Minibinder variants against a PRD domain-containing protein

The target is a PRD domain-containing protein from Eubacteriales, and the sequence used here may cover just one domain of it. Its binding site is a mostly helical surface where aromatic and aliphatic side chains lie among charged ones, with loops alongside.

Target sequence: MTIPGRPDGQPYRICRVIGNNYVLAHDDGGREIILRGLGIGFKKHPGDLVPARNVERIYAMRSPEHSSRLSKLLSDVPPEFLDVSTEIIETAEKQLGRRLSENVYITLTDHICFAVERMRNGITYPNQLLWEITNFYPAEYALGEQALDIIERRLGFRLARDEAGFIALHLVNAEIDGRMSDMVRITQFIRTIIEIVESYYDCKLDEQSLDYGRFITHLKFLGQRMTQNRYTPEDDNEFQSMVARRYRSDYECALQIREHLQESFDICLPPEEITFLTVHLHRLGLSMGFTKKEE

Starting binder, 78 residues: GLSEEELEQRYIEAFMELSMLSDELRERATNLESVEAFLEEHGERIRELIEFGEKHGEMRLYINRFRQVVRDLIEEYQ

In silico complex, binder last:
């Protein structure tokens, strides 16, 4: 996590100089930290002191592995990209009202540096999932657009709209503490389910409703579980039978989802997840008018 | 007692609420303090749902799944 410097604190002893404005040090508890401040590493060596008043920001990762990965990243990536990522992440946490996984400081910094480098070399990559991202993750996409403004202001480069989508995926991944390698597959998974639902009920879901948003949230975590091979106990209780009987039409939709996921993604949706889908589909249908009220 | 239909509706409502609490916990948990804060904030409601589910045995599986989410997060962040 990042915290403001404390100007009235004790000086820090430099363990390693990362750049002119960044140094590696330890806190009072012996934890590895990264200090940011204007000029604090300039003409400095290990063992030198940095007055606390010169430290603008402290990066103190909870995980020693994350601290090591961040310091290694900053050996190859200009530290200005960490400044950009920090502003984006803090803006996102404030607007979303929740904390993001600290790994996002590493993955987002690396991504933005890579995106700027590609643009400088005239290489652009379209975002094949841009429509899905704007639809499924509207808050994160809006933050991705704000990130483009932050990048332009701080670095002088205007990245394409496709990059707002990629940045949005990094933010979504940070919310579910997932792996970026899975986010494309999870997004395609959600798209498939929404298409089946809209076809089955011959409807257009209200994408601005709270129930739609809750359904997307459930589908994100379902997708994460299916890509991470998490154990799910065999579910055999009467609750599943009751749900299937009571919400038969929604249950049939969930079975079509299971069939498609098996065929298209080689994913076997267990009975517990069929039950969860059935209940969520019923609630969605009441909200949007494609399900009759309780008999 | 409750009629069969009323009991079924209460099971479904409890199931949905526990599912939403589980998702919300996973979204907010970033360290042990945040897990503990969540459990404290929602503690009365969680206790009510557990008491209902234990009284009406059909919910035991889903209560145990919520407990497993909590245990997994605590273990991850220790």
């Amino acid at each position: 996590m990042t915290i403001p410097g404390r100007p009235d604190g004790q000086p820090y002893r430099i363990c390693r100089v990362i750049g002119n404005n960044y140094v590696l040090a330890h806190d009072d508890g012996g934890r590895e930290i990264i200090l940011r401040g204007l000029g604090i590493g300039f003409k400095k060596h290990p063992g030198d002191l940095v007055p606390a008043r010169n430290v603008e920001r402290i990066y103190a990762m909870r995980s020693p592995e994350h601290s090591s990965r961040l310091s290694k990243l900053l050996s190859d990536v200009p530290p200005e990209f960490l400044d950009v990522s920090t502003e984006i992440i803090e803006t996102a946490e404030k607007q979303l009202g929740r904390r993001l996984s600290e790994n996002v400081y590493i993955t987002l910094t690396d991504h933005i540096c890579f995106a700027v480098e590609r643009m400088r070399n005239g290489i652009t990559y379209p975002n094949q999932l841009l429509w899905e991202i704007t639809n499924f993750y509207p808050a994160e996409y809006a933050l991705g657009e704000q990130a483009l403004d932050i990048i332009e202001r701080r670095l002088g480069f205007r990245l394409a709209r496709d990059e707002a989508g990629f940045i949005a995926l990094h933010l979504v991944n940070a919310e579910i503490d997932g792996r970026m390698s899975d986010m494309v597959r999870i997004t395609q998974f959600i798209r498939t389910i929404i298409e089946i639902v809209e076809s089955y009920y011959d409807c257009k879901l209200d994408e601005q409703s709270l129930d739609y948003g809750r359904f997307i949230t459930h589908l994100k975590f379902l997708g994460q579980r299916m890509t991470q091979n998490r154990y799910t106990p065999e579910d055999d209780n009467e609750f599943q039978s009751m749900v299937a009987r009571r919400y038969r039409s929604d249950y049939e939709c969930a079975l079509q989802i299971r069939e498609h996921l098996q065929e298209s993604f080689d994913i076997c949706l267990p009975p517990e997840e069929i039950t969860f889908l059935t209940v969520h589909l019923h609630r969605l249908g009441l909200s949007m008018g494609f399900t009759k009220k309780e008999e | 007692g409750l009629s069969e239909e009323e009991l079924e509706q209460r099971y479904i409502e409890a199931f949905m609420e526990l599912s939403m609490l589980s998702d919300e916990l996973r979204e907010r948990a970033t360290n042990l303090e945040s897990v503990e804060a969540f459990l404290e904030e929602h503690g009365e409601r969680i206790r009510e749902l557990i008491e209902f589910g234990e009284k009406h045995g059909e919910m035991r599986l889903y209560i145990n799944r919520f407990r497993q989410v909590v245990r997994d997060l605590i273990e991850e962040y220790q």

All structures and outcomes here are computed predictions, untested by experiment. Each variant is made from the best design so far, called the template, and compared with it. In the starting model, binder helix 1 runs from target Met242 and Arg246, past Phe276 and Val279, to Phe221.

With Arg26→Gln in helix 1, predicted binding is on a par with the template. Arginine lies against target Phe221, close to the like charge of target Arg225. Glutamine keeps the ring contact without the charge, and binder Arg65 settles against target Phe276, but any relief of repulsion seems too small to matter here. The template is unchanged.

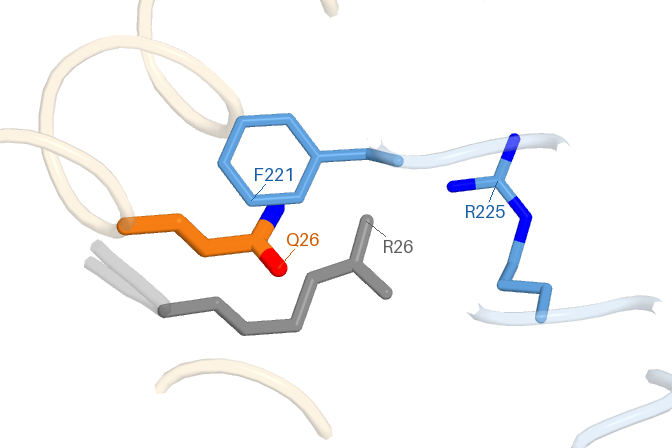
Arg26→Gln is shown with the old side chain in gray, the new one in orange, and target Phe221 and Arg225 in blue. Throughout, dashed lines are the polar contacts of just the one model drawn; some don't hold up in repeat predictions, and the text doesn't count them.

After Tyr77→Ala in helix 3, modelled binding remains comparable. The tyrosine only grazes target Arg62, and alanine makes no lasting contact, so the ring appears dispensable for binding. The mutation is not kept.

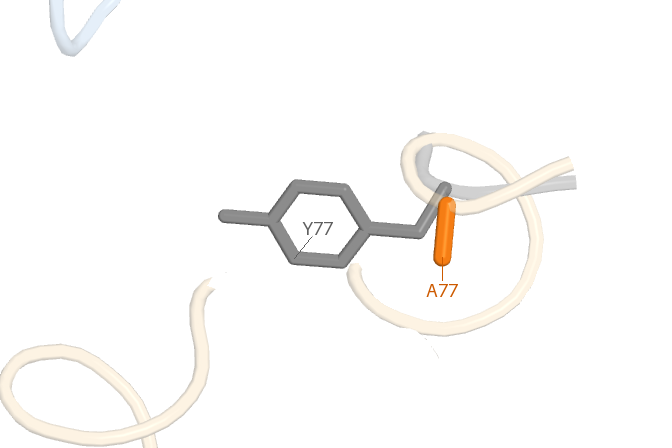
Tyr77→Ala is shown with the old binder laid onto the new pose and no target residue near enough to draw.

The modelled complex suggests that Phe15→Gly in helix 1 leaves binding about the same. Phenylalanine rests against target Phe239, Phe276 and Val279, and glycine gives up all of this. New packing may compensate, as binder Met20 meets target Arg214 and binder Leu61 meets target Thr275 and Phe276. The template retains Phe15.

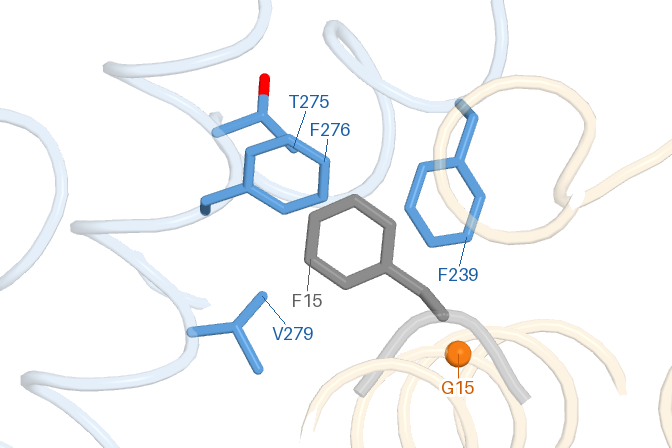
Phe15→Gly is shown with target Phe239, Thr275, Phe276 and Val279.

The binder bearing Asp23→Trp in helix 1 and Arg65→His in helix 3 is predicted to stick to the target worse than the template. Binder Asp23 lies against target Phe221, while Arg65 brushes target Glu272 and Phe276. The variant has no reliable placement, so its contacts are unknown. Tryptophan may be too bulky, or histidine a poor substitute for arginine, but the effects cannot be separated. Neither is kept.

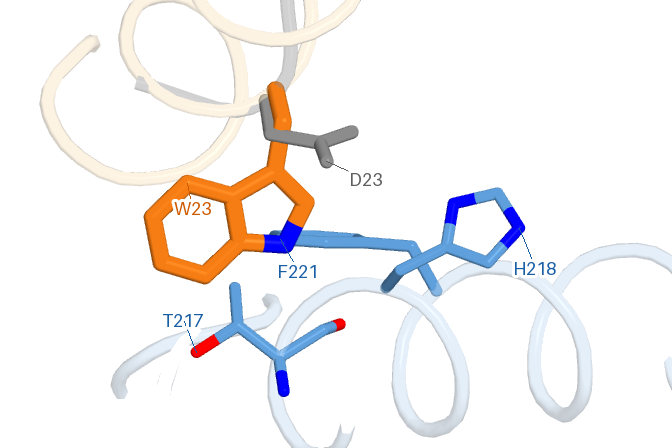
Asp23→Trp is shown on the earlier design's pose, with target Thr217, His218 and Phe221.

For Glu8→Gln in helix 1 with Arg65→Ile, the computed result is a loss of binding relative to the template. Binder Glu8 touches target Met242 and forms salt bridges with Arg245 and Arg246, which a neutral amide cannot reproduce. That is a plausible cost, but the variant's pose is uncertain and Arg65 again changes too. Both mutations are dropped.

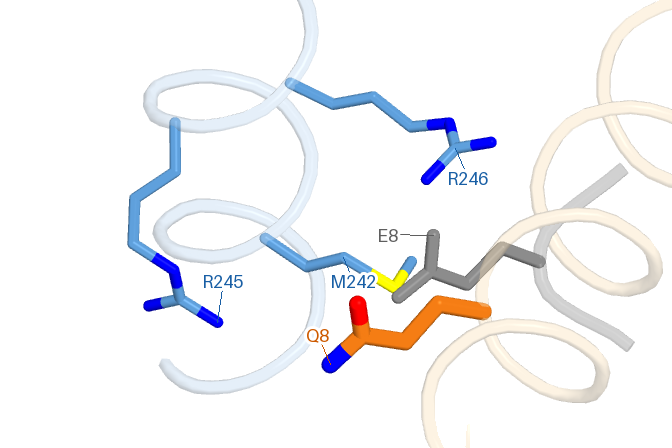
Glu8→Gln is shown with target Met242, Arg245 and Arg246.

After Glu58→Arg in a loop and Arg67→Phe in helix 3, predicted binding stays comparable. Reversing the charge at position 58 turns a like-charge pairing with target Glu238 into a salt bridge, and the backbone of binder Met59 gains a hydrogen bond to target Asp236. Neither residue at position 67 holds a target contact. The contacts do not explain why better charge matching brings no gain, and the template stands.

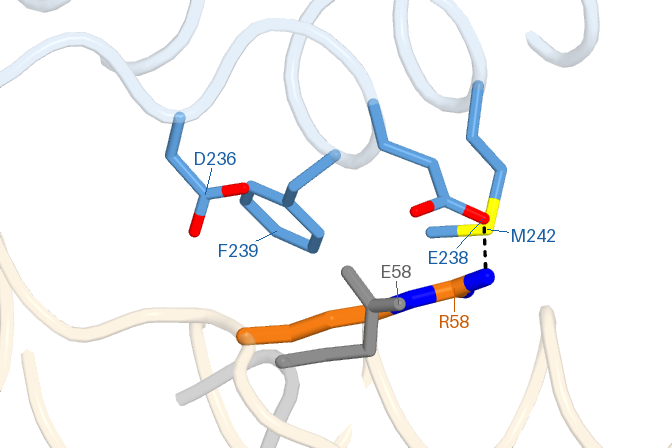
Glu58→Arg is shown with target Asp236, Glu238, Phe239 and Met242.

The model suggests that Ile12→Asp in helix 1 greatly loosens binding. Isoleucine nestles against target Met242, Arg246 and Tyr247, whereas the aspartate variant cannot be placed with confidence. Losing nonpolar packing and burying a carboxylate probably cost more than the nearby arginine could repay. Ile12 stays.

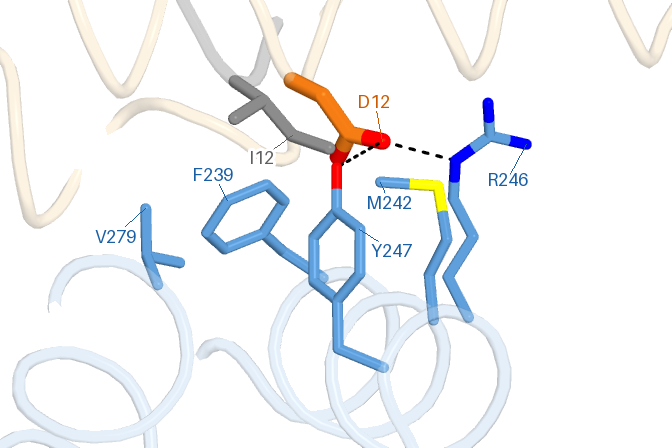
Ile12→Asp is shown with target Phe239, Met242, Arg246, Tyr247 and Val279.

The binder bearing Met20→Ile in helix 1 is expected to hold the target better than the template. Methionine only skims target Arg214 and Arg283, while isoleucine sits against Arg214. Binder Phe15 also reaches target Thr275, and binder Ser19 meets target Phe276. A less flexible, branched side chain may help seat this stretch of helix. This variant becomes the template.

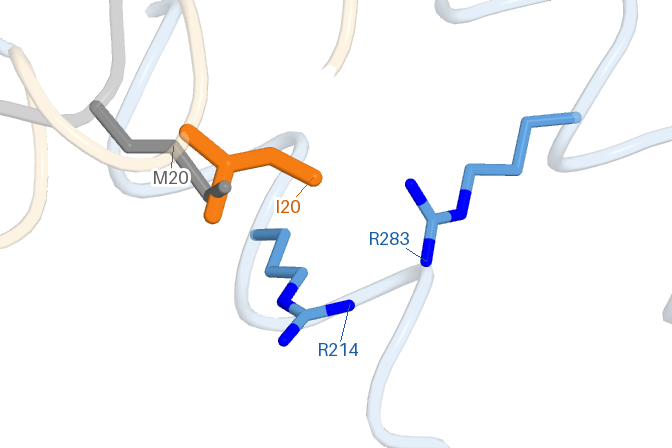
Met20→Ile is shown with target Arg214 and Arg283.

For Met16→Gly, one helical turn away, the result is a predicted gain in binding. Methionine lies across target Val279, His280 and Arg283, while glycine scarcely reaches Val279 and Arg283. Elsewhere, binder Gln9 meets target Tyr247, binder Ile20 reaches target Arg283, and binder Glu27 forms a salt bridge with target Lys220. Binder Glu8 loses its bridge to target Arg246, and binder Tyr11 leaves target Met242. Glycine usually destabilizes a helix, but removing bulk here may let the neighbours fit better. Gly16 joins Ile20 in the template.

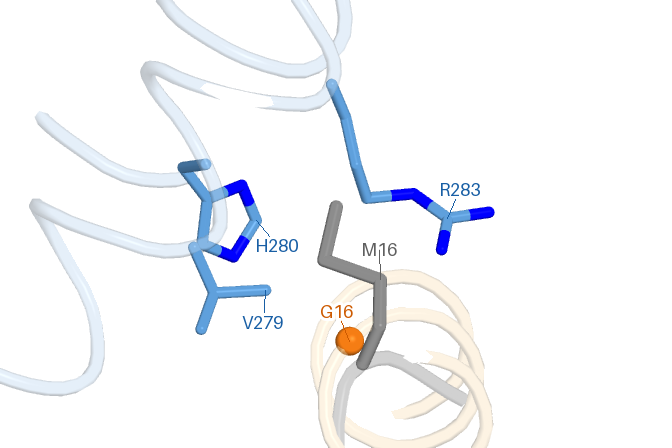
Met16→Gly is shown with target Val279, His280 and Arg283.

After Ile12→Gln and the loop mutation Ala29→Leu, computed binding deteriorates sharply. In the template, Ile12 fits among target Met242, Val243, Arg246 and Tyr247, and Ala29 lightly touches target Arg98. No dependable pose emerges for the variant. A polar residue at position 12 is a likely cause, given the aspartate result, though leucine may contribute. Neither is carried forward.

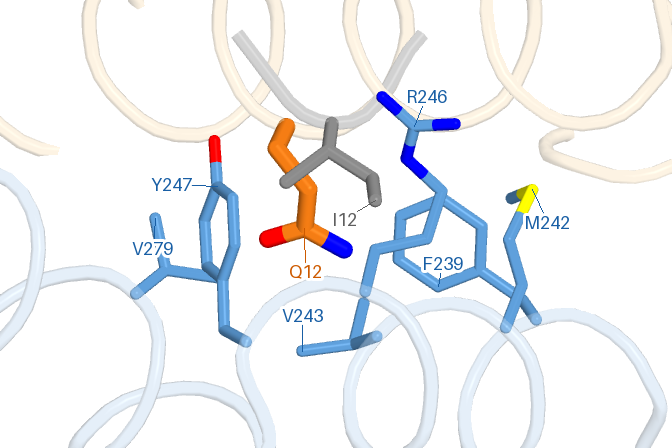
Ile12→Gln is shown on the earlier design's pose, with target Phe239, Met242, Val243, Arg246, Tyr247 and Val279.

The modelled complex suggests that Arg26→Gln, together with Tyr62→Ala in helix 3, tightens binding. Glutamine again keeps the contact with target Phe221 and removes a positive charge near target Arg225. Position 62 only grazes target Phe276, before and after. Binder Tyr11 regains target Met242, binder Ser19 meets target His280, and binder Arg60 hydrogen-bonds to the backbone of target Asp235. Meanwhile binder Asp23 leaves target Phe221, and binder Glu58 parts from target Asn237 and the like charge of Glu238.

Arg26→Gln alone makes little difference in the starting design, but Tyr62→Ala is never tried alone and the template has since changed. The gain therefore belongs to the pair, which may let the binder settle differently. Both enter the template.

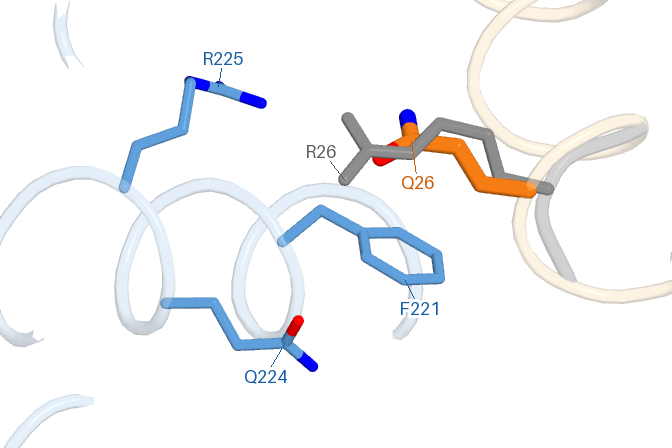
Arg26→Gln is shown with target Phe221, Gln224 and Arg225.

The binder bearing Ile12→Leu and, in helix 3, Arg60→Val is predicted to stick about as well as the template. Leucine keeps the packing with target Met242, Val243, Arg246 and Tyr247, losing only Val279, which suggests that a similar hydrophobic side chain can serve. Valine gives up arginine's salt bridge to target Glu234 and its hydrogen bond to the Asp235 backbone, and just brushes Asp236. New contacts of binder Met59 with target Phe239 and binder Leu61 with target Thr275 may offset this. The template is unchanged.

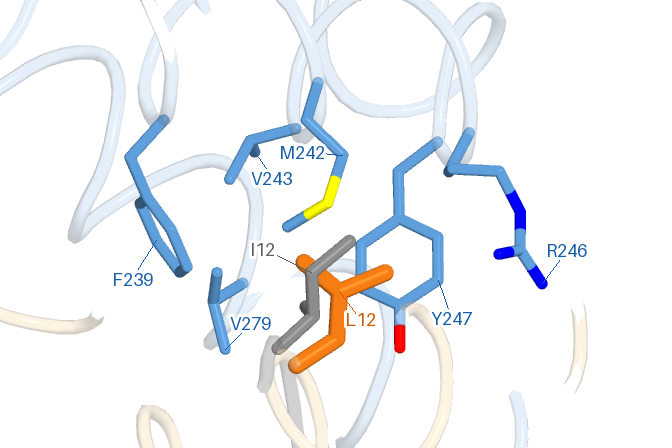
Ile12→Leu is shown with target Phe239, Met242, Val243, Arg246, Tyr247 and Val279.

For Glu8→Ile with Phe15→Ile, the result is a large loss of predicted binding. Ile8 still touches target Met242 but cannot form salt bridges with Arg245 and Arg246. Ile15 keeps target Phe239 and Phe276 but loses Thr275 and Val279. Hydrogen bonds also vanish between binder Glu5 and target Arg246, and between binder Thr30 and target Gly97. Since an earlier template tolerates glycine at position 15, the lost charge is a reasonable suspect, but neither mutation is isolated. Both are dropped.

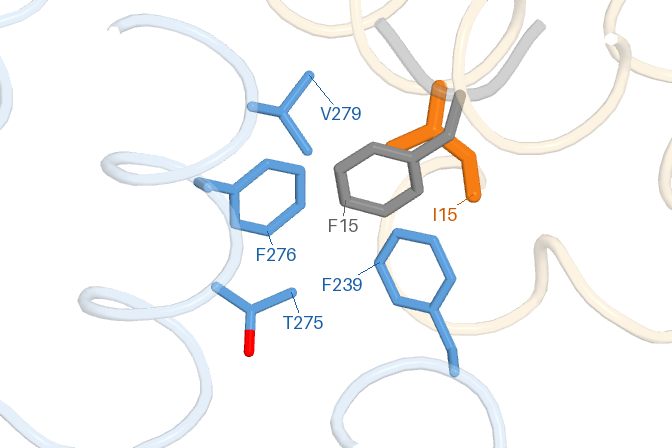
Phe15→Ile is shown with target Phe239, Thr275, Phe276 and Val279.

After Ser19→Arg in helix 1 and Ala29→Pro, modelled binding falls off steeply. Serine fits against target Phe276 and His280 and hydrogen-bonds to the histidine. Arginine keeps Phe276 and gains salt bridges to target Glu272 and Glu273, but loses His280 and approaches the like charge of Arg225. Proline rests on target Gly97 and Arg98 without alanine's backbone hydrogen bond to Arg98, and binder Thr30 and Arg60 lose their hydrogen bonds to the target backbone. Bulk at position 19, a stiffened loop, or both may outweigh the new salt bridges. Neither mutation is kept.

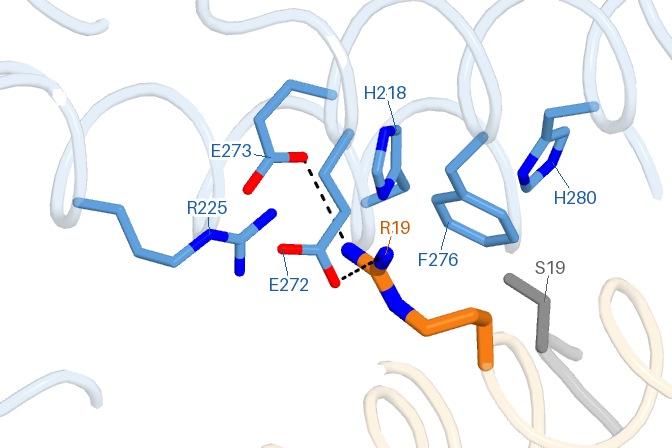
Ser19→Arg is shown with target His218, Arg225, Glu272, Glu273, Phe276 and His280.

The model suggests that the loop mutation Met59→Ile does not appreciably change binding. Methionine skims target Asp236 and Phe239, while isoleucine makes fuller contact with Phe239. Binder Ile12 also reaches that ring, but the backbone of binder Glu13 loses its hydrogen bond to target Arg283, so the changes may cancel. The template stands.

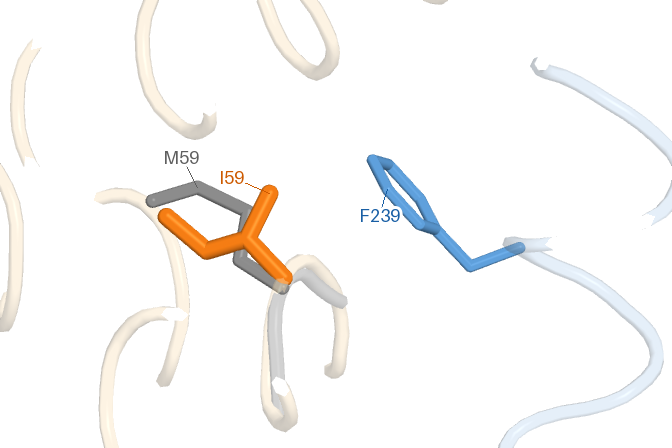
Met59→Ile is shown with target Phe239.

The best design overall carries Met16→Gly, Met20→Ile, Arg26→Gln and Tyr62→Ala. It is predicted to bind far better than the start, and its interface is modelled with confidence.

Final sequence: GLSEEELEQRYIEAFGELSILSDELQERATNLESVEAFLEEHGERIRELIEFGEKHGEMRLAINRFRQVVRDLIEEYQ

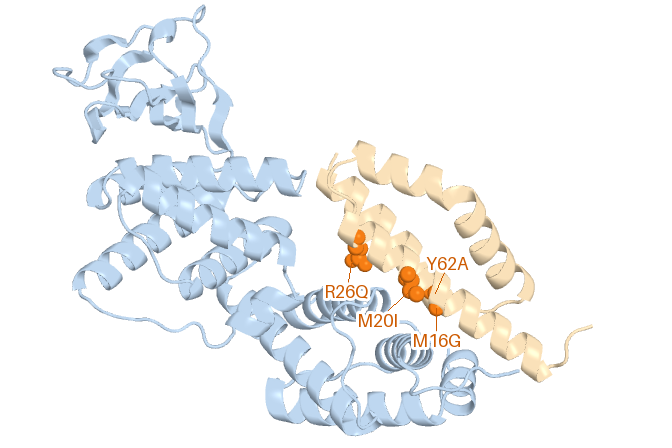
The whole final complex is shown with the target in pale blue, the binder in pale orange, and side chains that differ from the start as orange spheres.

The predictions favor a binder whose first helix lies closely along the site. The clearest requirement is an aliphatic side chain, isoleucine or leucine, at binder position 12, against target Met242, Val243, Arg246 and Tyr247. They also favor glycine over methionine at 16, isoleucine at 20 against target Arg214 and Arg283, and neutral glutamine at 26 paired with small alanine at 62. Binder Phe15 covers target Phe239 and Phe276, although the starting design tolerates its removal.

On weaker evidence from paired mutations, the predictions favor keeping an acidic residue at binder position 8 facing target Arg245 and Arg246, a small hydrogen-bonding residue at 19 beside target His280, aspartate at 23, alanine at 29 and arginine at 65. They argue against a charged or polar residue at 12 and, more tentatively, against added bulk at 19, 23 or 29. An extra salt bridge does not guarantee better predicted binding, which seems to depend more on how the whole helix fits.